The target, a GntR family transcriptional regulator from Gammaproteobacteria, had the sequence: MTLKTKLELARVKMIRYRILKVLDAGRPYPVGDGLLVEVLVDADLNVTQHEIRKALQYLADKGYLALSQPDSAAHWEARLLPQGVDYLENPSHDDPGITRPVEL

The starting binder, a nanobody, had the sequence: QVQLVESGGGLVQPGGSLRLSCAASRSLSDFSSLGWYRQAPGKERESVASHYSSSFTEYADSVKGRFTISRDNAKNTVYLQMNSLKPEDTAVYYCTTRDSSTREKSWGQGTQVTVSS

In silico complex, binder last:
Amino acid sequence: MTLKTKLELARVKMIRYRILKVLDAGRPYPVGDGLLVEVLVDADLNVTQHEIRKALQYLADKGYLALSQPDSAAHWEARLLPQGVDYLENPSHDDPGITRPVEL
Amino acid sequence: QVQLVESGGGLVQPGGSLRLSCAASRSLSDFSSLGWYRQAPGKERESVASHYSSSFTEYADSVKGRFTISRDNAKNTVYLQMNSLKPEDTAVYYCTTRDSSTREKSWGQGTQVTVSS
């Protein structure tokens, strides 16, 4: 695995973490993928809608969030599930697909 | 372009409160996000609170429940209400905006907040 590939995997895992944090801030309401793009781009993560949707599907498949398309496939909504809440509230819980920010 | 002018900083005892204000030279509706960052001596600048055009808000874990970001569109002003202040909150606080059209991020000059007994 090249250094470039390792850095991209780390970036993908940080996007996943940041999505969970945004959904947590929005509870109990769902958050649209457009708002997720806006928040993560504002944080200088330089994400696309496609990358957000890939991360949303990954996190949904793991049971951290629920996805829906309430009006059409044109936009997605996500809401945090109890497993996602528990993951965020227990910092010692490790998931190899998600990278928490480093605290010194 | 936008000019951002912060005010309301100062010296306060632990447990005290301050309200920071940030006057913008343009309508707040021009921005996709409004925010507050802070930088303590010797540390990296960190996000404290963000307010998005959808009224969605987000806070750093260290200030959640104690700080509140808000806006007054008629006055083109963003606020940060800081309650239950701790010595760890000592920093220069910066107001920020992100332009909806250009995506340019703008910063004020900062206001010092010092929490000390």

The site was largely helical, with a nonpolar patch (V22, A25, G26, L35, V39) bordered by basic R18 and K21 and acidic E38 and D42. The nanobody's CDR2 lay across this patch, while CDR1 and CDR3 met the acidic residues. Residues are numbered sequentially along each chain, not by an antibody scheme, and all mutations were in the binder. Every structure, and every gain, loss or lack of change, was computed rather than measured.

The first mutant, S32T, altered a CDR1 serine that grazed target E38. Predicted affinity was essentially unchanged. Threonine made the same marginal contact, so its extra methyl group apparently added little.

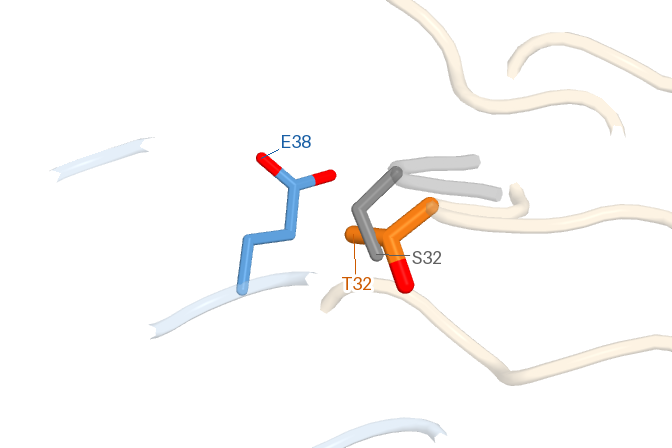
S32T beside target E38, with the old side chain in gray, the new one in orange and the target in blue. In every panel, a dashed line is a polar contact in that particular model; the description keeps to bonds found in a majority of the models.

F56I replaced the CDR2 phenylalanine that covered target V22, A25, G26, L35 and V39. Predicted affinity fell sharply. Isoleucine only skimmed the patch, although binder S54 now rested against target L35. A shorter, branched side chain probably could not replace the ring's broad nonpolar face.

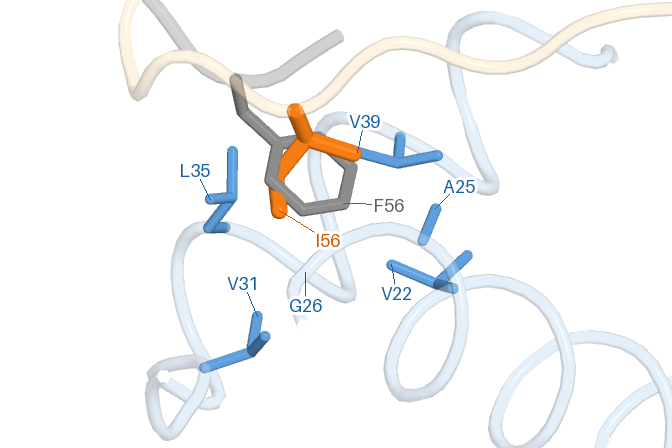
F56I with target V22, A25, G26, V31, L35 and V39.

Y52I and F56M together changed that phenylalanine and a CDR2 tyrosine that lay against target E38, V39 and D42, hydrogen bonding to D42. The mutant scored far below the starting design. It could not be placed reliably on the target; losing both rings was a plausible cause, but their effects could not be separated.

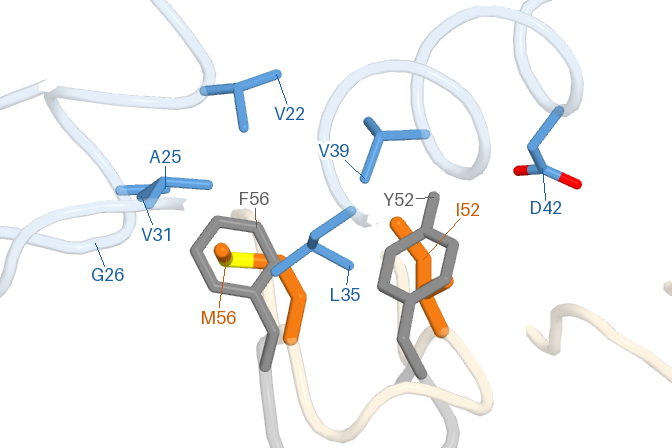
Y52I and F56M with target residues including V22, L35, V39 and D42.

Y52R and F56W gave the same positions a positive charge near the target's acids and a larger ring over its nonpolar patch. The pair was predicted to be severely damaging. No dependable pose emerged, leaving no contacts to explain the result.

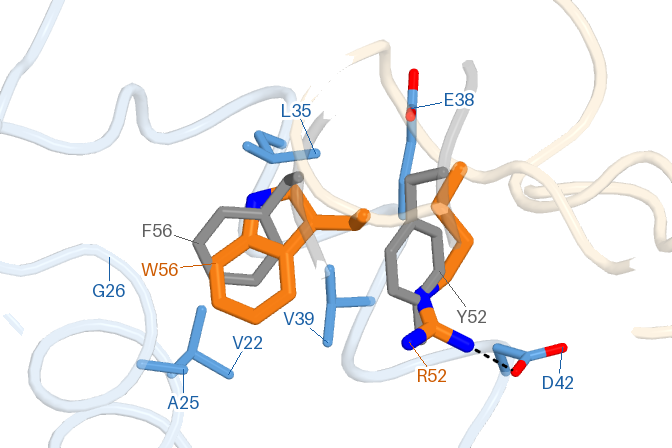
Y52R and F56W with target residues including V22, L35, E38 and D42.

S32N placed an amide where serine had brushed target E38. It was predicted to be tolerated, without advantage. Asparagine formed a hydrogen bond to E38, which perhaps only repaid the cost of displacing water.

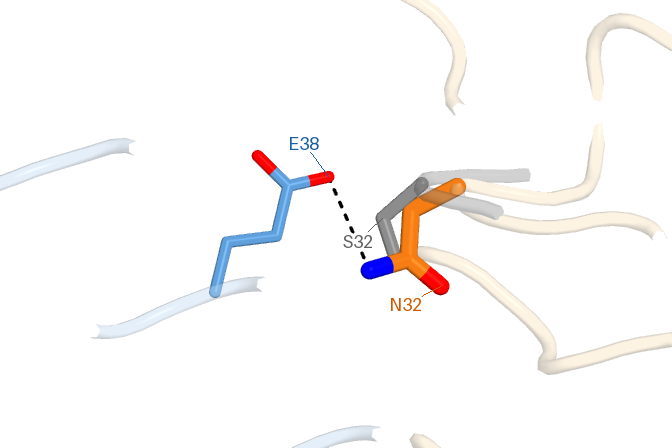
S32N beside target E38.

E58W replaced a CDR2 glutamate that formed a salt bridge with target R18. The mutation was computed to be highly unfavorable. Tryptophan made only glancing contact with target A25, although binder Y52 gained packing against L35. The bulky ring probably fitted too poorly to compensate for the lost ion pair.

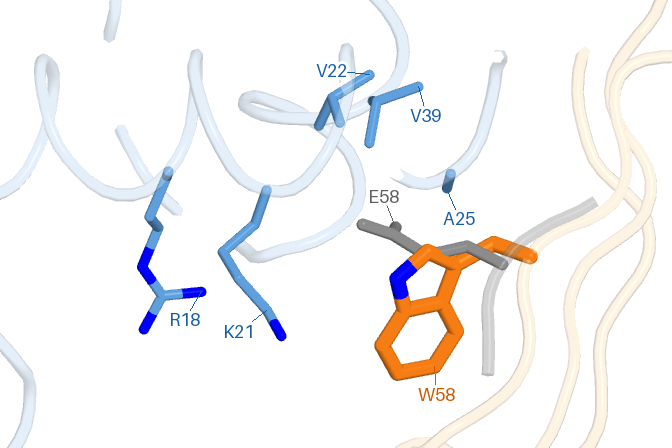
E58W with target R18, K21, V22, A25 and V39.

In CDR3, S101V changed a serine with no persistent target contact. The mutant scored level with the starting design. Valine made no lasting contact either, suggesting that this side chain lay outside the interface.

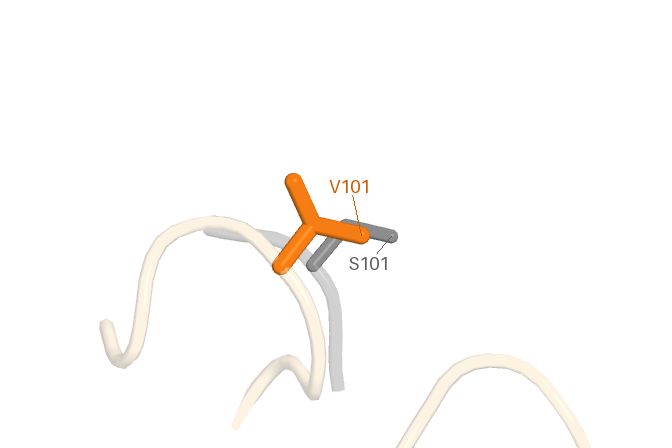
S101V, with no target residue near enough to be drawn.

E58M exchanged the glutamate paired with target R18 for a flexible, nonpolar side chain. Predicted affinity rose, and this mutant became the best design so far. Methionine gave up the salt bridge but settled against target V22 and A25. Unlike tryptophan, it could presumably bend to fit the edge of the patch. All subsequent mutants carried it.

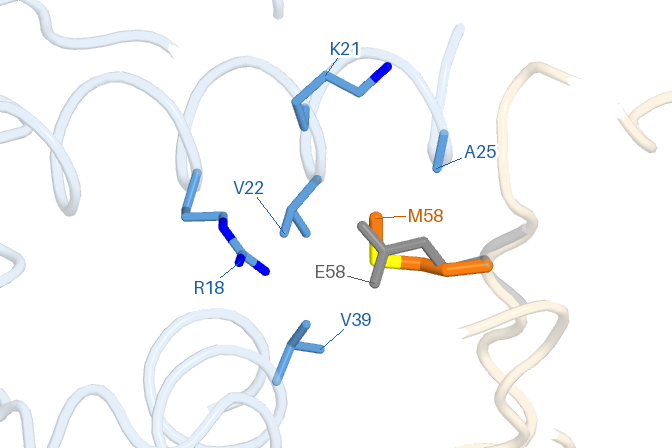
E58M with target R18, K21, V22, A25 and V39.

S32Y and S53T altered two serines near target E38: S32 touched it lightly, while S53, in CDR2, made backbone and side-chain hydrogen bonds to it. The pair was computed to be neutral and was not retained. Y32 packed against target E38 and D42, but T53 lost the hydrogen bonds, and binder Y52 and F56 lost their packing against E38 and V39, respectively. Gains and losses may have cancelled.

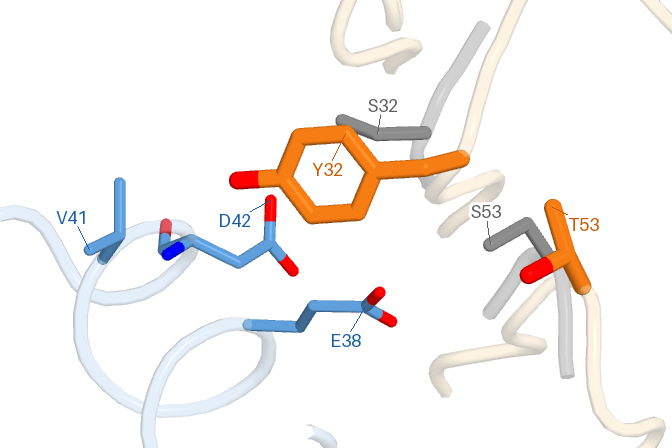
S32Y and S53T with target E38, V41 and D42.

F56W enlarged the ring on the nonpolar patch, and the accompanying R103I replaced a CDR3 arginine that just reached target V41. This mutant scored below the best design so far. W56 kept the phenylalanine's contacts, I103 lay against V41, and other contacts formed nearby, but binder framework residue D61 lost its salt bridge to target K21. The binder may have shifted unfavorably, though neither mutation could be blamed individually.

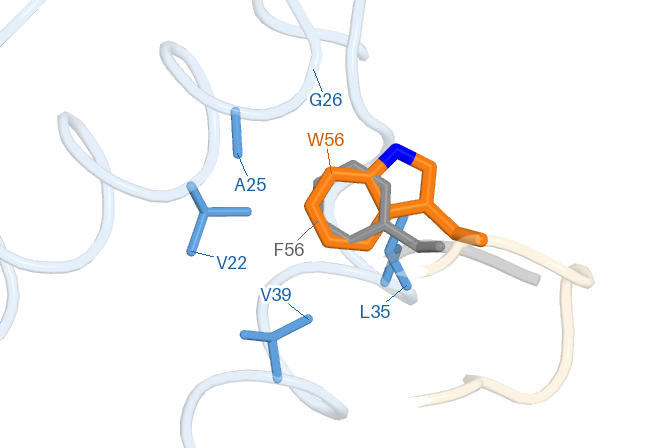
F56W with target V22, A25, G26, L35 and V39.

Y52R was then made alone, replacing the tyrosine that contacted target E38, V39 and D42. There was a large fall in predicted affinity. Arginine nevertheless packed against target L35, E38 and V39 and formed salt bridges with E38 and D42, while binder S53 lost a hydrogen bond to E38. Desolvating and ordering a flexible, charged side chain may have cost more than the ion pairs returned.

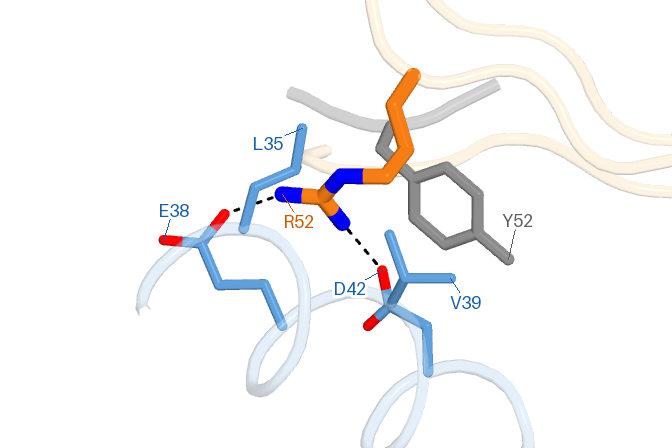
Y52R with target L35, E38, V39 and D42.

S53E introduced an acid in place of the serine hydrogen bonded to target E38. Predicted affinity stayed about the same. Glutamate made no stable contact, binder F56 drew away from target V39, and binder R98 lost a hydrogen bond to the D42 backbone. These interactions were apparently dispensable.

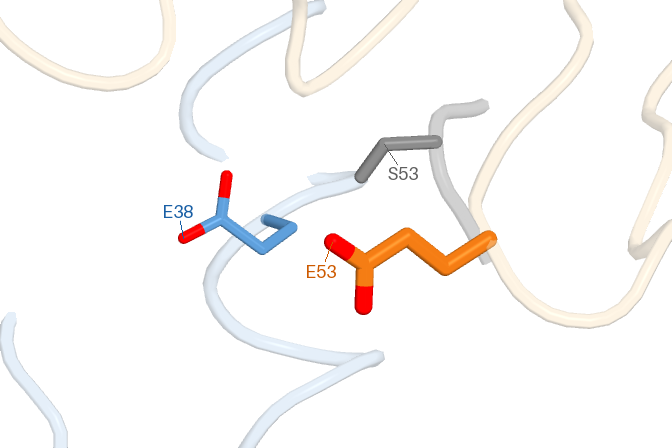
S53E beside target E38.

K105G removed a CDR3 lysine side chain that only brushed target D42. The change was computed to be unfavorable. Glycine made no lasting contact, and binder F56 lost its packing against V39, as it had in neutral mutants. The contacts therefore explained little; added loop flexibility or the loss of positive charge near an acidic surface may have mattered.

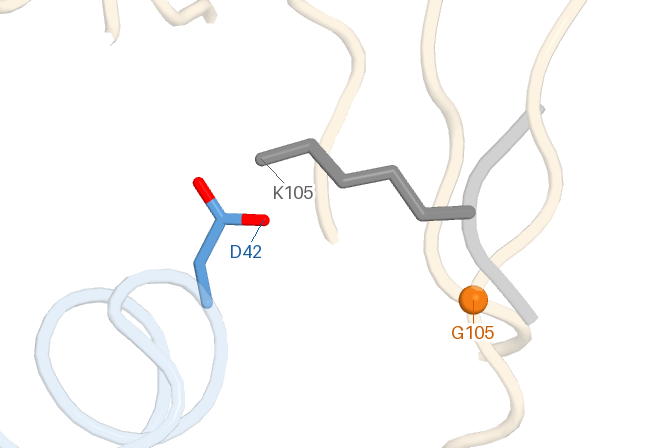
K105G beside target D42.

S53R and F56W enlarged both the serine bonded to target E38 and the ring covering the nonpolar patch. The mutant scored far below the best design so far. R53 scarcely met E38, W56 packed against only V22, A25 and L35, and binder Y52 no longer lay against E38. The two larger residues possibly crowded CDR2 out of position, despite a new hydrogen bond from binder K105 to the target's D42 backbone.

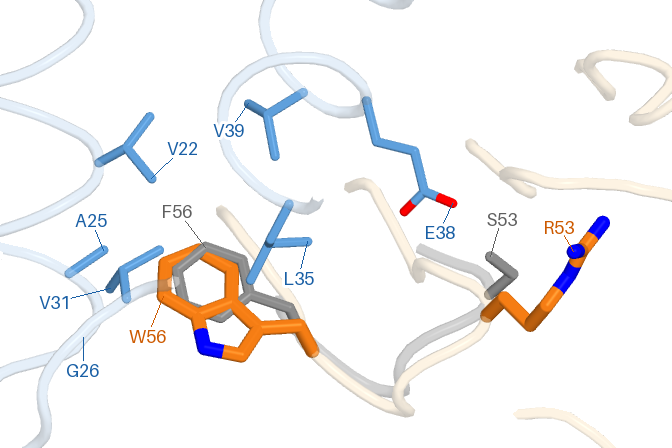
S53R and F56W with target residues including V22, A25, L35 and E38.

S33A and R98N changed two partners of target D42. S33, in CDR1, hydrogen bonded to it, while R98, in CDR3, packed against it, bonded to its backbone and formed salt bridges with it and D44. The pair was predicted to be advantageous and joined E58M in the best design so far. Both new residues rested against D42. Binder S32 and Y52 gained packing against target E38 and L35, respectively, and binder R103 bonded to the V47 backbone, although F56 lost contact with V39. Smaller side chains may have let the loops settle more closely, but neither mutation could be credited alone.

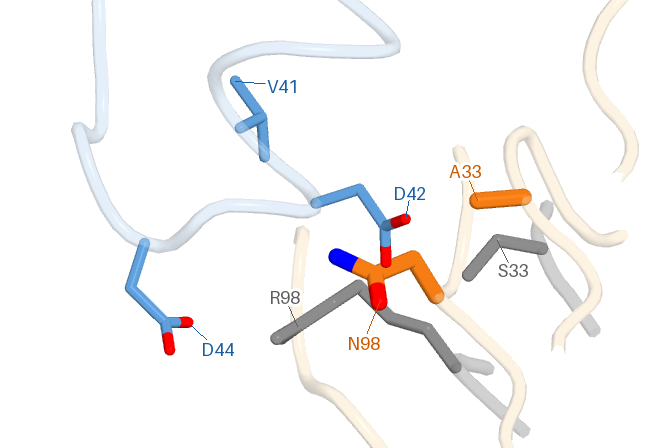
S33A and R98N with target V41, D42 and D44.

F56L and K105S replaced the ring lying on target V22, A25, G26 and L35 and the lysine that now held D42 through a salt bridge and a bond to its backbone. Predicted affinity dropped steeply, and no reliable pose was found. Given the earlier single mutations at these positions, either change could have contributed.

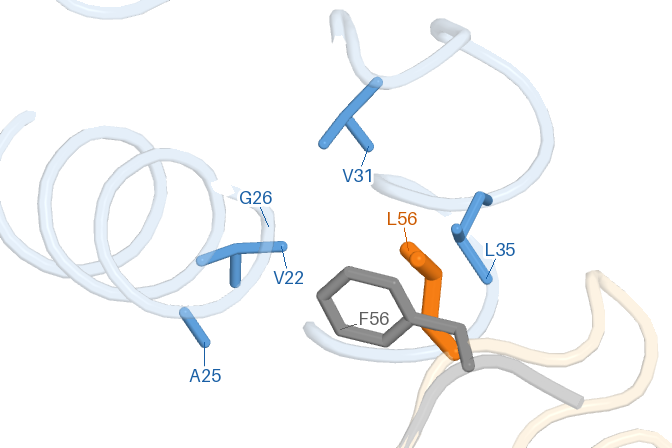
F56L, laid onto the earlier design's pose, with target V22, A25, G26, V31 and L35.

S32T recurred in the new background, where the serine packed against target E38. It scored about the same as the best design so far and was not kept. Threonine preserved the contact, consistent with a permissive position.

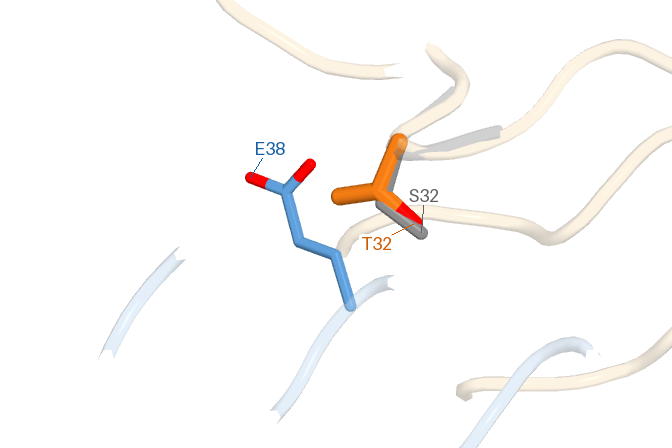
S32T beside target E38.

N98G removed the asparagine side chain resting on target D42. Predicted affinity rose, making this the best design so far. Glycine had no persistent contact and binder Y52 lost its packing against L35, but binder S100 now lay against target V41. The added room or backbone freedom probably helped CDR3 fit the surface.

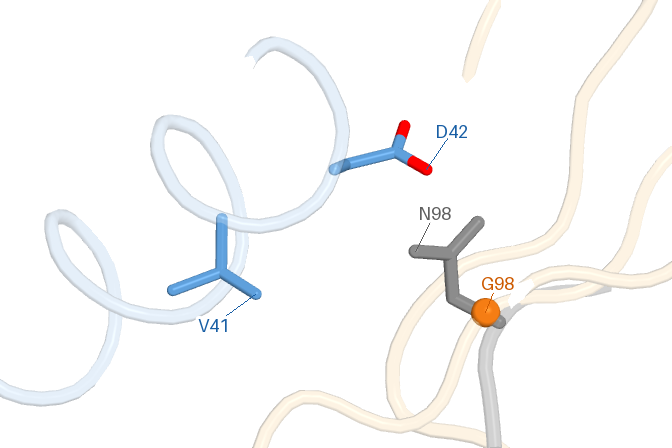
N98G with target V41 and D42.

S100G truncated the CDR3 serine that packed against target E38 and V41. It was predicted to be damaging. Glycine lost both contacts, and new packing between binder R103 and target N46 apparently did not compensate. The serine probably helped seat the loop.

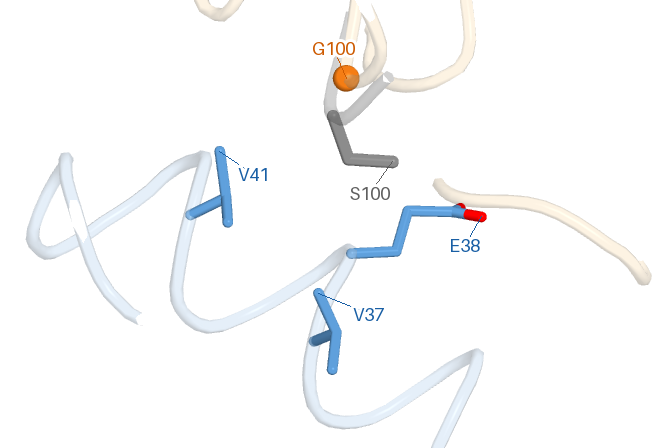
S100G with target V37, E38 and V41.

The best design overall carried S33A, E58M and R98G, scored far above the starting design and had a confidently predicted interface. Its sequence was: QVQLVESGGGLVQPGGSLRLSCAASRSLSDFSALGWYRQAPGKERESVASHYSSSFTMYADSVKGRFTISRDNAKNTVYLQMNSLKPEDTAVYYCTTGDSSTREKSWGQGTQVTVSS

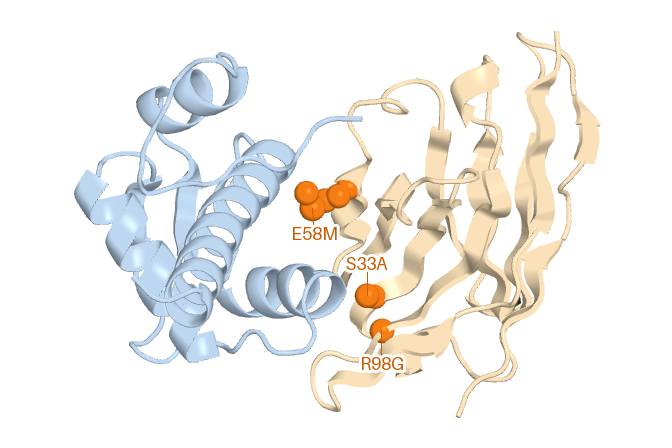
The final complex, with the target in pale blue, the binder in pale orange and side chains that differ from the start as orange spheres.

Taken together, the predictions favored a binder anchored by CDR2: F56 on the target's nonpolar patch, Y52 against target E38, V39 and D42, and a flexible nonpolar residue, M58, against target K21, V22 and A25. Near target D42 they favored small binder residues, G98 and A33, although the alanine was never tested alone. They also favored keeping binder S100 against target E38 and V41, and K105 beside D42. Binder positions 32 and 101 accepted changes without benefit, as did position 53 with threonine or glutamate. The changes to avoid were replacing either CDR2 ring, placing tryptophan at 58, and introducing glycine at 100 or 105. Salt bridges were a poor guide to predicted affinity, which rose when they were lost with E58M and with the S33A and R98N pair, and fell when Y52R added them.